Engineer: The site on this protein adenylyltransferase from Pseudomonadota is mostly helical and mixes greasy side chains with charged ones. How does a nanobody cover the first kind without stranding the second away from water?

The target sequence: MKLRTVDISKADTRFCNVQWIEKESGKIFGMLRKEDYLTSLSRDQLVAKAAEYYGDINMIHPFREGNGRAQRIFFEHLIVNAGFDITWEGINPERWIKANEATVVCNYAPLADIFENCIGEPLAP

The starting nanobody: QLQLVESGGGLVQAGGSMRLSCAASRNIVDYLMGWHRQAPGKQRELVAKIASEVAAYADSVKGRFTISRDNTKNTVYLQMNSLKVEDTAVYYCAARDLSTGEAYWGQGTQVTVSS

Modelled complex:
Amino acid sequence: MKLRTVDISKADTRFCNVQWIEKESGKIFGMLRKEDYLTSLSRDQLVAKAAEYYGDINMIHPFREGNGRAQRIFFEHLIVNAGFDITWEGINPERWIKANEATVVCNYAPLADIFENCIGEPLAP
Amino acid sequence: QLQLVESGGGLVQAGGSMRLSCAASRNIVDYLMGWHRQAPGKQRELVAKIASEVAAYADSVKGRFTISRDNTKNTVYLQMNSLKVEDTAVYYCAARDLSTGEAYWGQGTQVTVSS
């Protein structure tokens, strides 16, 4: 699979880890509130936004020590409340690690490709 | 469980240099390692992160601080040059397991920069 590149010098890279690092963790959750917890997005938009937020949350490290499932649980609730199913099963561990490494330089494409497969069909009302 | 122990903090004059070390109790190859700091009365903030050979820095320290790691010693370093009074804080080593999402913090080391 060919890695997609992200131009990290662009001003519209909202969550570039370098610029965002100086801002408090409350800023990223405040942006989630401003975006209505992603509930108004198409599936394609949700996949892209979830990868961006997931990678940025890794960088700011807002969850308590020893709570490795907290971020996954948060995103499970976020995605389900947005109207979609999600599963973490079947992810290749090396691919997952590499995708998360790429977010260090604001390259969210590998993680978004994983989320494309993890986020399922719309849930019935 | 990953244990993280910081060392190297202390008192230094403005303009000086200091190197912090963080010893991990196991292999750190698949971890996102980093340094955070908390100044009196302020919220904890990220200073630098490193995964593999890629590093990112807060704008306030870019060009002055360098994060590095030695996987053979399970150790992460923060080289701090051109120190300012504003860099005074407790510095925490942090780790996130990139496969599981587990997060770990050290106990912190005090850095005090005097004018």
């Amino acid at each position: 699979m060919k890695l997609r590149t992200v131009d990290i010098s662009k001003a519209d890279t909202r969550f570039c880890n370098v610029q965002w690092i100086e801002k408090e963790s409350g800023k990223i959750f405040g942006m989630l509130r401003k975006e209505d917890y992603l509930t108004s997005l198409s599936r394609d938009q949700l996949v892209a936004k979830a990868a961006e937020y997931y990678g940025d949350i890794n960088m700011i490290h807002p969850f308590r020590e020893g709570n490795g499932r907290a971020q996954r649980i948060f995103f499970e609730h976020l995605i389900v409340n947005a109207g979609f199913d999600i599963t973490w099963e079947g992810i290749n561990p090396e691919r997952w690690i590499k995708a998360n490494e790429a977010t260090v330089v604001c390259n969210y494409a590998p993680l978004a490709d994983i989320f494309e497969n993890c986020i399922g069909e719309p849930l019935a009302p | 469980q990953l244990q993280l122990v910081e060392s190297g903090g202390g008192l230094v004059q403005a303009g000086g240099s200091m190197r912090l070390s963080c010893a991990a109790s196991r292999n750190i190859v698949d971890y996102l390692m980093g340094w955070h700091r908390q100044a009196p009365g302020k919220q904890r903030e990220l200073v630098a992160k490193i995964a593999s050979e890629v590093a990112a820095y807060a704008d306030s320290v870019k060009g002055r601080f360098t994060i590095s790691r030695d996987n053979t010693k399970n150790t992460v370093y923060l080289q701090m040059n051109s120190l300012k009074v504003e860099d005074t804080a407790v510095y925490y080593c942090a780790a996130r397991d990139l496969s599981t999402g587990e997060a770990y913090w050290g106990q912190g080391t005090q850095v005090t920069v005097s004018s």

Analyst: Every structure and outcome here is computed rather than measured, so real binding may differ. Numbering runs sequentially along each chain, not by an antibody scheme. Each variant is compared with the baseline, the best design so far, and only a predicted gain is carried forward.

Engineer: In the binder's CDR3, Thr100 grazes target Gly68 and Arg72. What does p.Thr100Glu do?

Analyst: It is predicted to impair binding. No reliable placement of the nanobody emerges, so contacts cannot explain why, even though glutamate can in principle pair with arginine.

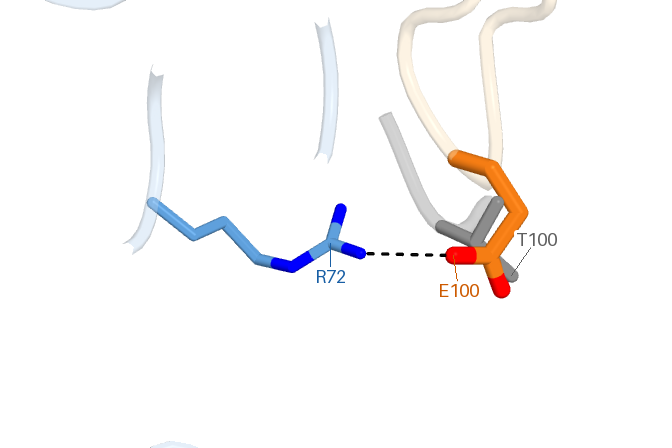
The mutation p.Thr100Glu beside target Arg72, with the old side chain gray, the new one orange and target residues blue. The close-ups each come from a single predicted structure, whose polar contacts are dashed; a bond that most other predictions lack is treated as absent in the text.

Engineer: And p.Ser52Asp, where the CDR2 serine lightly touches target Glu101?

Analyst: The calculation disfavors it and leaves the complex uncertain. Repulsion between the new carboxylate and Glu101 is a plausible cause.

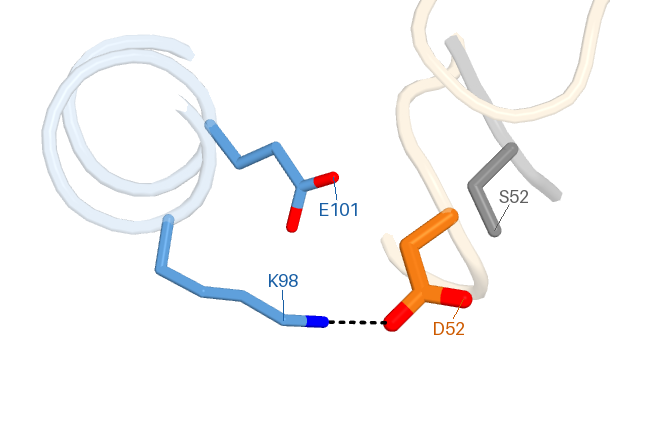
The site of p.Ser52Asp, with target Lys98 and Glu101.

Engineer: CDR3 Leu98 rests against target Ile97 and Glu101 and makes a backbone hydrogen bond to Trp96. What about p.Leu98Gly?

Analyst: A predicted loss, without a dependable bound structure. Glycine probably gives up the leucine's packing and loosens the loop.

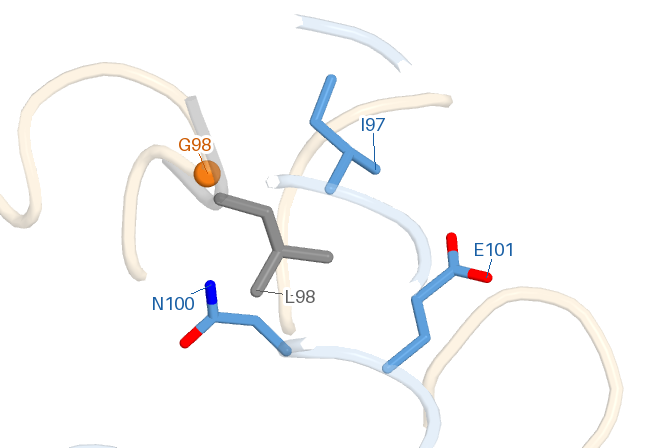
The p.Leu98Gly variant overlaid on the baseline pose, with target Ile97, Asn100 and Glu101.

Engineer: Suppose p.Ala55Gly comes with p.Gly101Ala. The CDR2 alanine brushes target Val104, and the CDR3 glycine brushes target Gly68.

Analyst: The pair is disfavored by the calculation, and its docking is unclear. One position may miss its methyl group, or the other may lack room for one; the effects cannot be separated.

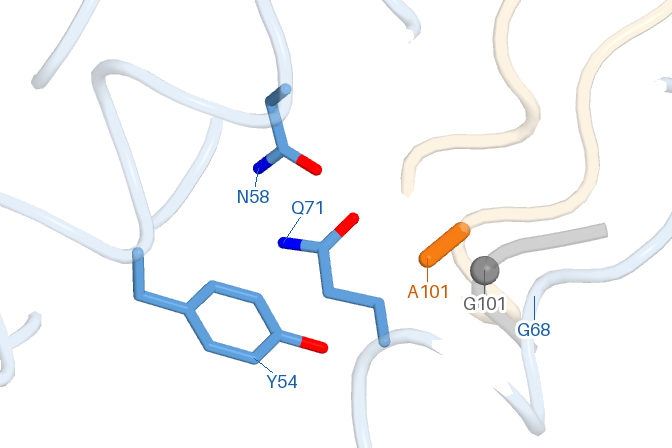
The p.Gly101Ala mutation among target Tyr54, Asn58, Gly68 and Gln71.

Engineer: CDR3 Ser99 contacts target Ile97 and has a backbone hydrogen bond to Arg72. How does p.Ser99Trp fare?

Analyst: It is predicted to improve binding and becomes the baseline. The nanobody shifts, keeping that bond, while the tryptophan lies against target Ile91, Pro93, Trp96 and Ile97. Its broad indole likely covers a hydrophobic patch that serine is too small to span.

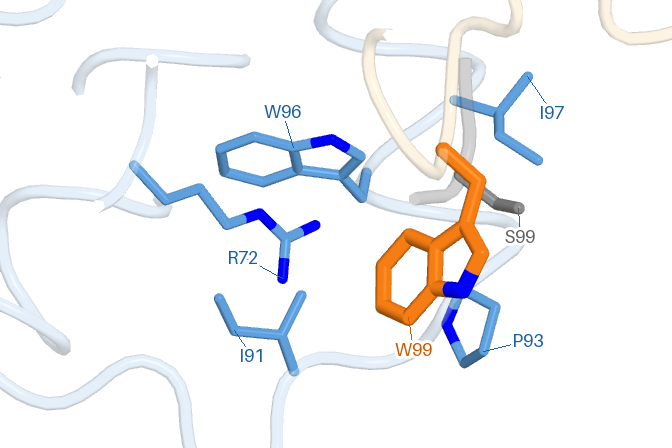
A view of p.Ser99Trp with target Arg72, Ile91, Pro93, Trp96 and Ile97.

Engineer: Take p.Ser52Tyr with p.Arg96Asn. The serine just reaches target Glu101; the CDR3 arginine leans on target Asn58 and hydrogen-bonds to His61 and Gln71.

Analyst: That gives a large predicted loss and no trustworthy arrangement of the chains. Tyrosine may crowd its surroundings, or asparagine may substitute poorly for arginine, but neither is tested alone.

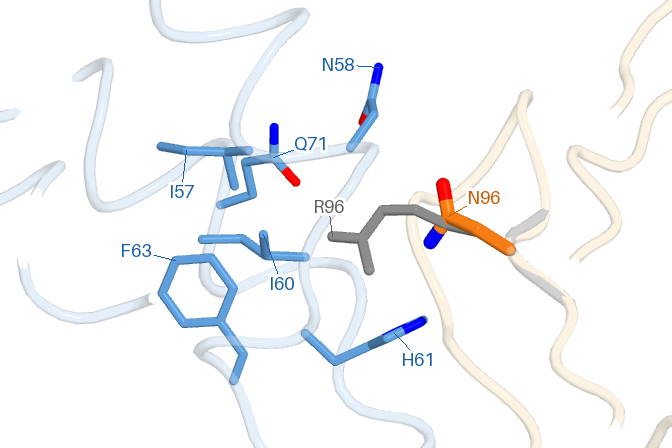
The p.Arg96Asn mutation superimposed on the baseline pose, with target Ile57, Asn58, Ile60, His61, Phe63 and Gln71.

Engineer: What of p.Asp30Val plus p.Ala103Asn? CDR1 Asp30 touches target Ile97 near the like-charged Glu101, and CDR3 Ala103 shares a main-chain hydrogen bond with target Gly66.

Analyst: Predicted binding is essentially unchanged, so the baseline stays. Valine makes no lasting contact, and asparagine meets target His61 in place of the Gly66 bond. Relief of repulsion might offset the lost contacts.

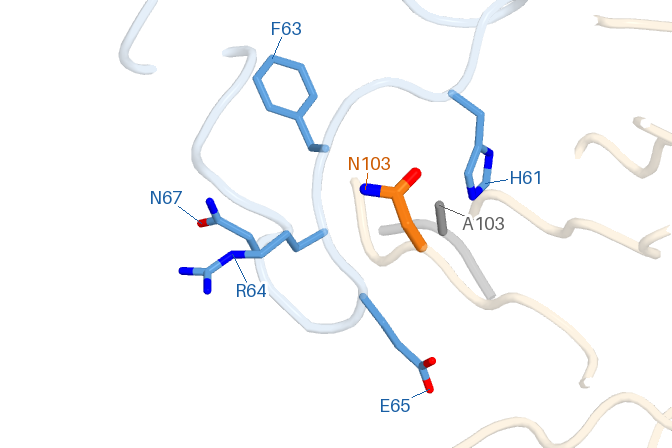
The site of p.Ala103Asn, with target His61, Phe63, Arg64, Glu65 and Asn67.

Engineer: CDR2 Glu53 has no consistent partner on the target. What happens with p.Glu53Ile?

Analyst: The calculation strongly disfavors it and cannot place the nanobody with confidence. The contacts offer no explanation, though an exposed loop position may prefer a polar residue.

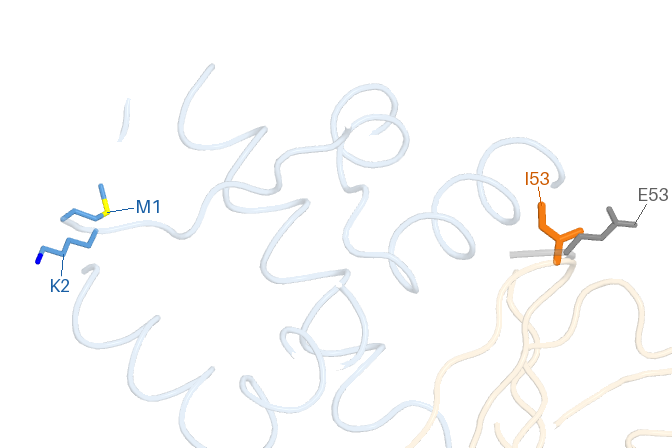
The p.Glu53Ile mutation with target Met1 and Lys2.

Engineer: And p.Leu32Ile, in CDR1, where leucine skims target Asn58, Met59 and Val104?

Analyst: It is predicted to impair binding. Yet isoleucine settles against Val104, binder Leu98 reaches target Asn100, and backbone hydrogen bonds appear from binder Glu53 to target Arg4 and from binder Trp99 to target Trp96. These added contacts do not account for the loss; perhaps branching near the backbone fits poorly.

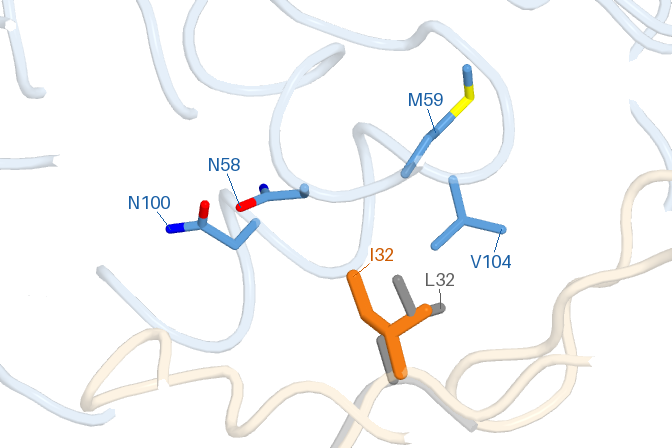
A view of p.Leu32Ile with target Asn58, Met59, Asn100 and Val104.

Engineer: Binder Trp99 spans target Ile91, Pro93, Trp96 and Ile97, with its backbone bond to Arg72. How does p.Trp99Tyr compare?

Analyst: It brings a predicted loss. In a shifted pose, tyrosine retains only Pro93 and Ile97, suggesting that its smaller ring covers too little of the patch. Binder Arg96 also leaves target Asn58, while binder Asp30 moves away from the charge of target Glu101.

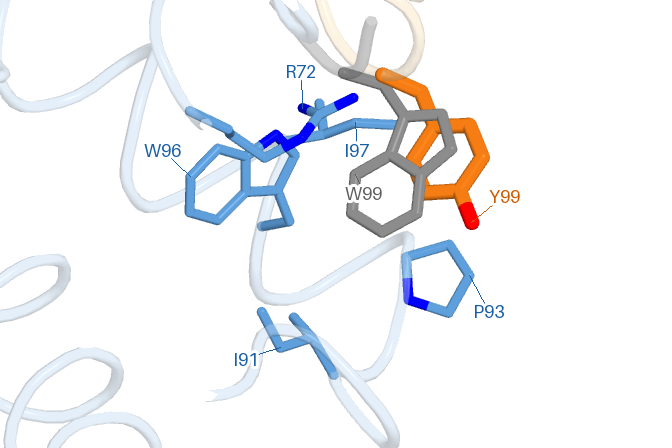
The p.Trp99Tyr mutation among target Arg72, Ile91, Pro93, Trp96 and Ile97.

Engineer: Consider p.Val29Lys with p.Arg96Thr. The CDR1 valine grazes target Glu101, and the arginine engages target Asn58, His61 and Gln71.

Analyst: The pair is favored by the calculation, and both enter the baseline. Lysine finds no steady partner, while threonine sits against His61. As the nanobody repositions, its Leu32 meets target Val104, its Ser52 hydrogen-bonds to Glu101, and its Leu98 reaches Asn100. A shorter residue at 96 may allow better seating, and lysine may complement the nearby acid, but the credit belongs to the pair.

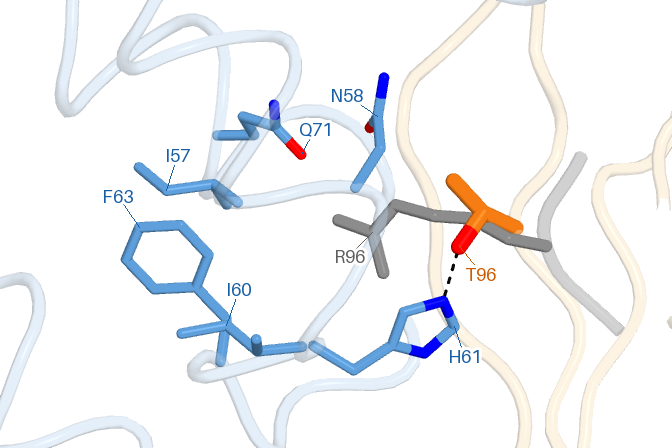
The site of p.Arg96Thr, with target Ile57, Asn58, Ile60, His61, Phe63 and Gln71.

Engineer: What about p.Ala55Leu with p.Leu98Pro? The alanine lightly touches target Thr5, Val6, Ile8 and Val104. The leucine contacts target Ile97, Asn100 and Glu101, with a backbone bond to Trp96.

Analyst: Together they are predicted to impair binding severely, and no credible complex results. Proline lacks an amide hydrogen and restricts the backbone, so it may distort CDR3, although added bulk at 55 could also contribute.

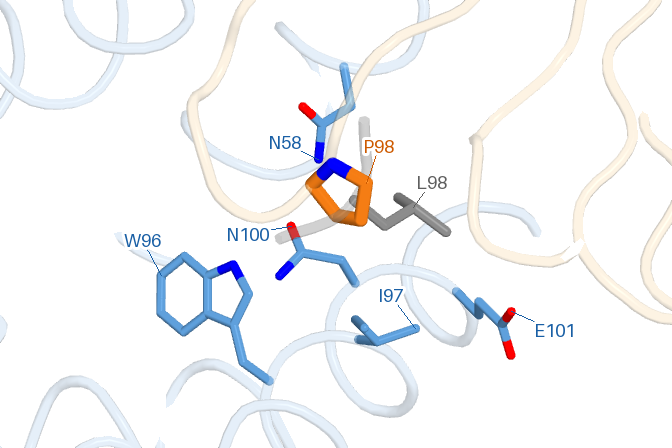
The p.Leu98Pro mutation overlaid on the baseline pose, with target Asn58, Trp96, Ile97, Asn100 and Glu101.

Engineer: And p.Ala51Arg with p.Trp99Met? The CDR2 alanine abuts target Glu101, and the tryptophan still covers its hydrophobic patch.

Analyst: A large predicted loss, with the binding geometry unresolved. Arginine may not fit where alanine does, despite the opposite charge nearby, and flexible methionine lacks the indole's flat surface. Either could be responsible.

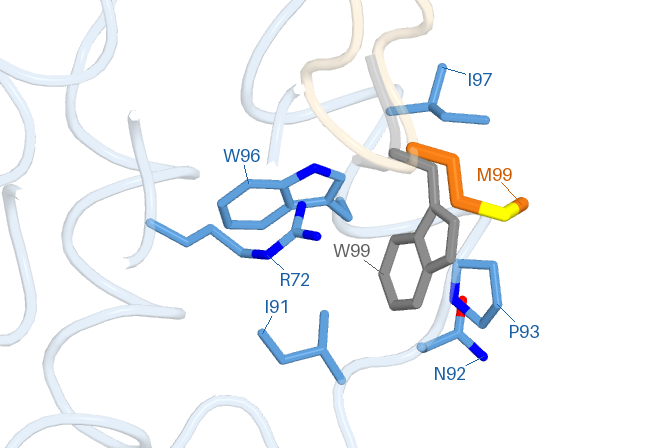
A view of p.Trp99Met with target Arg72, Ile91, Asn92, Pro93, Trp96 and Ile97.

Engineer: How about p.Thr96Ser with p.Trp99Leu, replacing the residues against target His61 and that same patch?

Analyst: This variant is disfavored by the calculation. The pose moves, and serine only brushes target Asn58 and His61. Leucine keeps Pro93 and Ile97 and makes a backbone bond to Trp96, but loses Ile91 and the Arg72 bond. Thinner packing at either position is the likely cost.

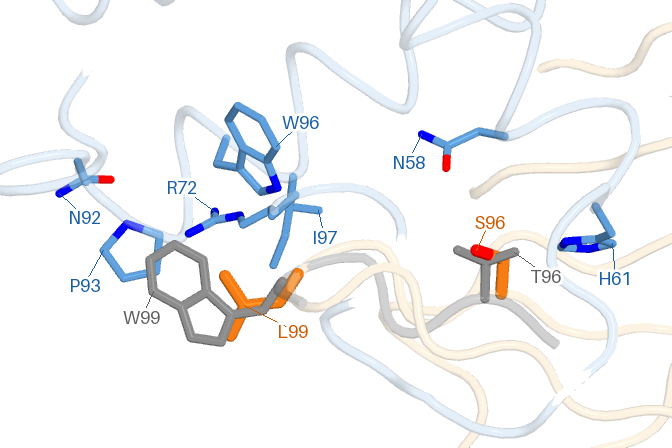
The mutations p.Trp99Leu and p.Thr96Ser, with target Asn58, His61, Arg72, Asn92, Pro93, Trp96 and Ile97.

Engineer: Binder Asp30 lies against target Ile97. What does p.Asp30Phe do?

Analyst: It is predicted to impair binding. Phenylalanine touches the same Ile97 and gains no other partner, so the contacts leave the loss unexplained.

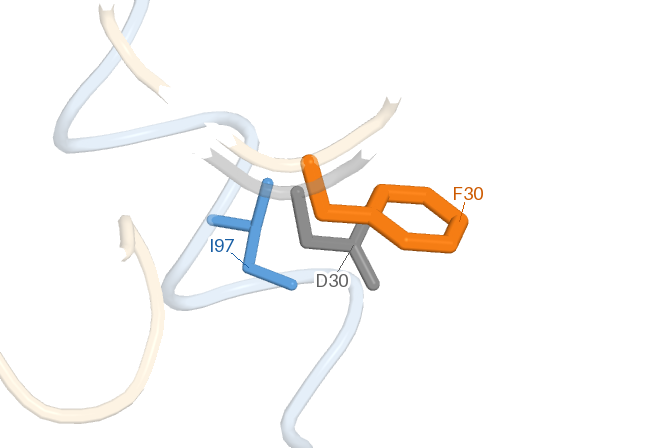
The p.Asp30Phe mutation beside target Ile97.

Engineer: CDR2 Val54 sits against target Val104 and Val105. What does p.Val54Tyr do?

Analyst: It gives a predicted gain and joins the baseline. Tyrosine keeps both valines and extends to target Glu101 and Ala102, probably covering more of the helix face. Binder Ser52 trades its hydrogen bond with Glu101 for packing, while binder Leu32 and Leu98 lose target Val104 and Asn100, respectively.

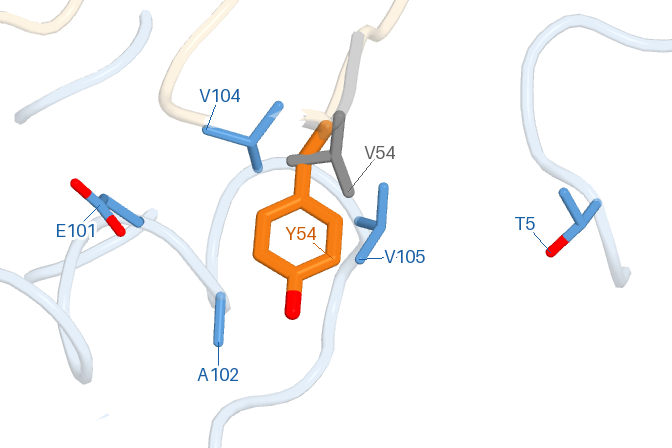
The site of p.Val54Tyr, with target Thr5, Glu101, Ala102, Val104 and Val105.

Engineer: Which design ranks highest overall?

Analyst: The one carrying p.Val29Lys, p.Val54Tyr, p.Arg96Thr and p.Ser99Trp. The calculation strongly favors it over the start, with moderate confidence in its interface.

Its sequence: QLQLVESGGGLVQAGGSMRLSCAASRNIKDYLMGWHRQAPGKQRELVAKIASEYAAYADSVKGRFTISRDNTKNTVYLQMNSLKVEDTAVYYCAATDLWTGEAYWGQGTQVTVSS

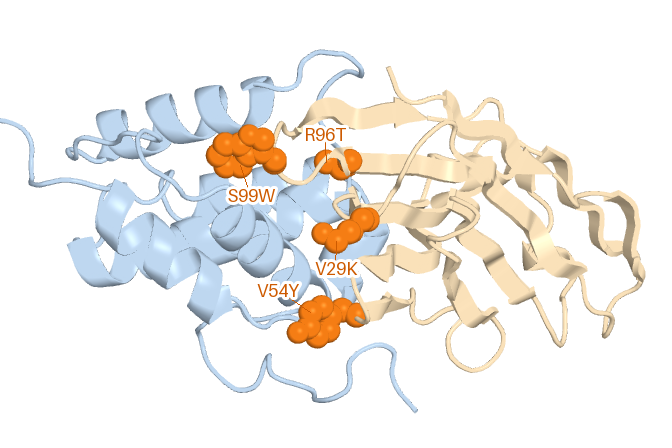
The whole final complex, with the target pale blue, the binder pale orange and side chains that differ from the start as orange spheres.

Engineer: So what does this target want from a binder?

Analyst: The predictions favor broad aromatics at two binder positions: tryptophan at 99, over target Ile91, Pro93, Trp96 and Ile97, and tyrosine at 54, along the helix bearing Val104 and Val105. They favor keeping binder Leu98 against target Ile97 and Glu101, and threonine at 96 against target His61, at least together with lysine at 29. Binder Lys49, Glu102 and Trp105 also make contact, but no variant tests them.

Near target Glu101, the binder's small Ala51 and Ser52 look safest: an acid at 52 is disfavored, as are bulky replacements at either, though those appear only in paired mutations. The predictions also argue against smaller residues at 99, glycine or probably proline at 98, and glutamate at 100. Hydrophobic character alone is not enough, since isoleucine at 32 or 53 and phenylalanine at 30 are all predicted losses. Added bulk seems to pay where it extends an existing contact across more of the target's nonpolar surface.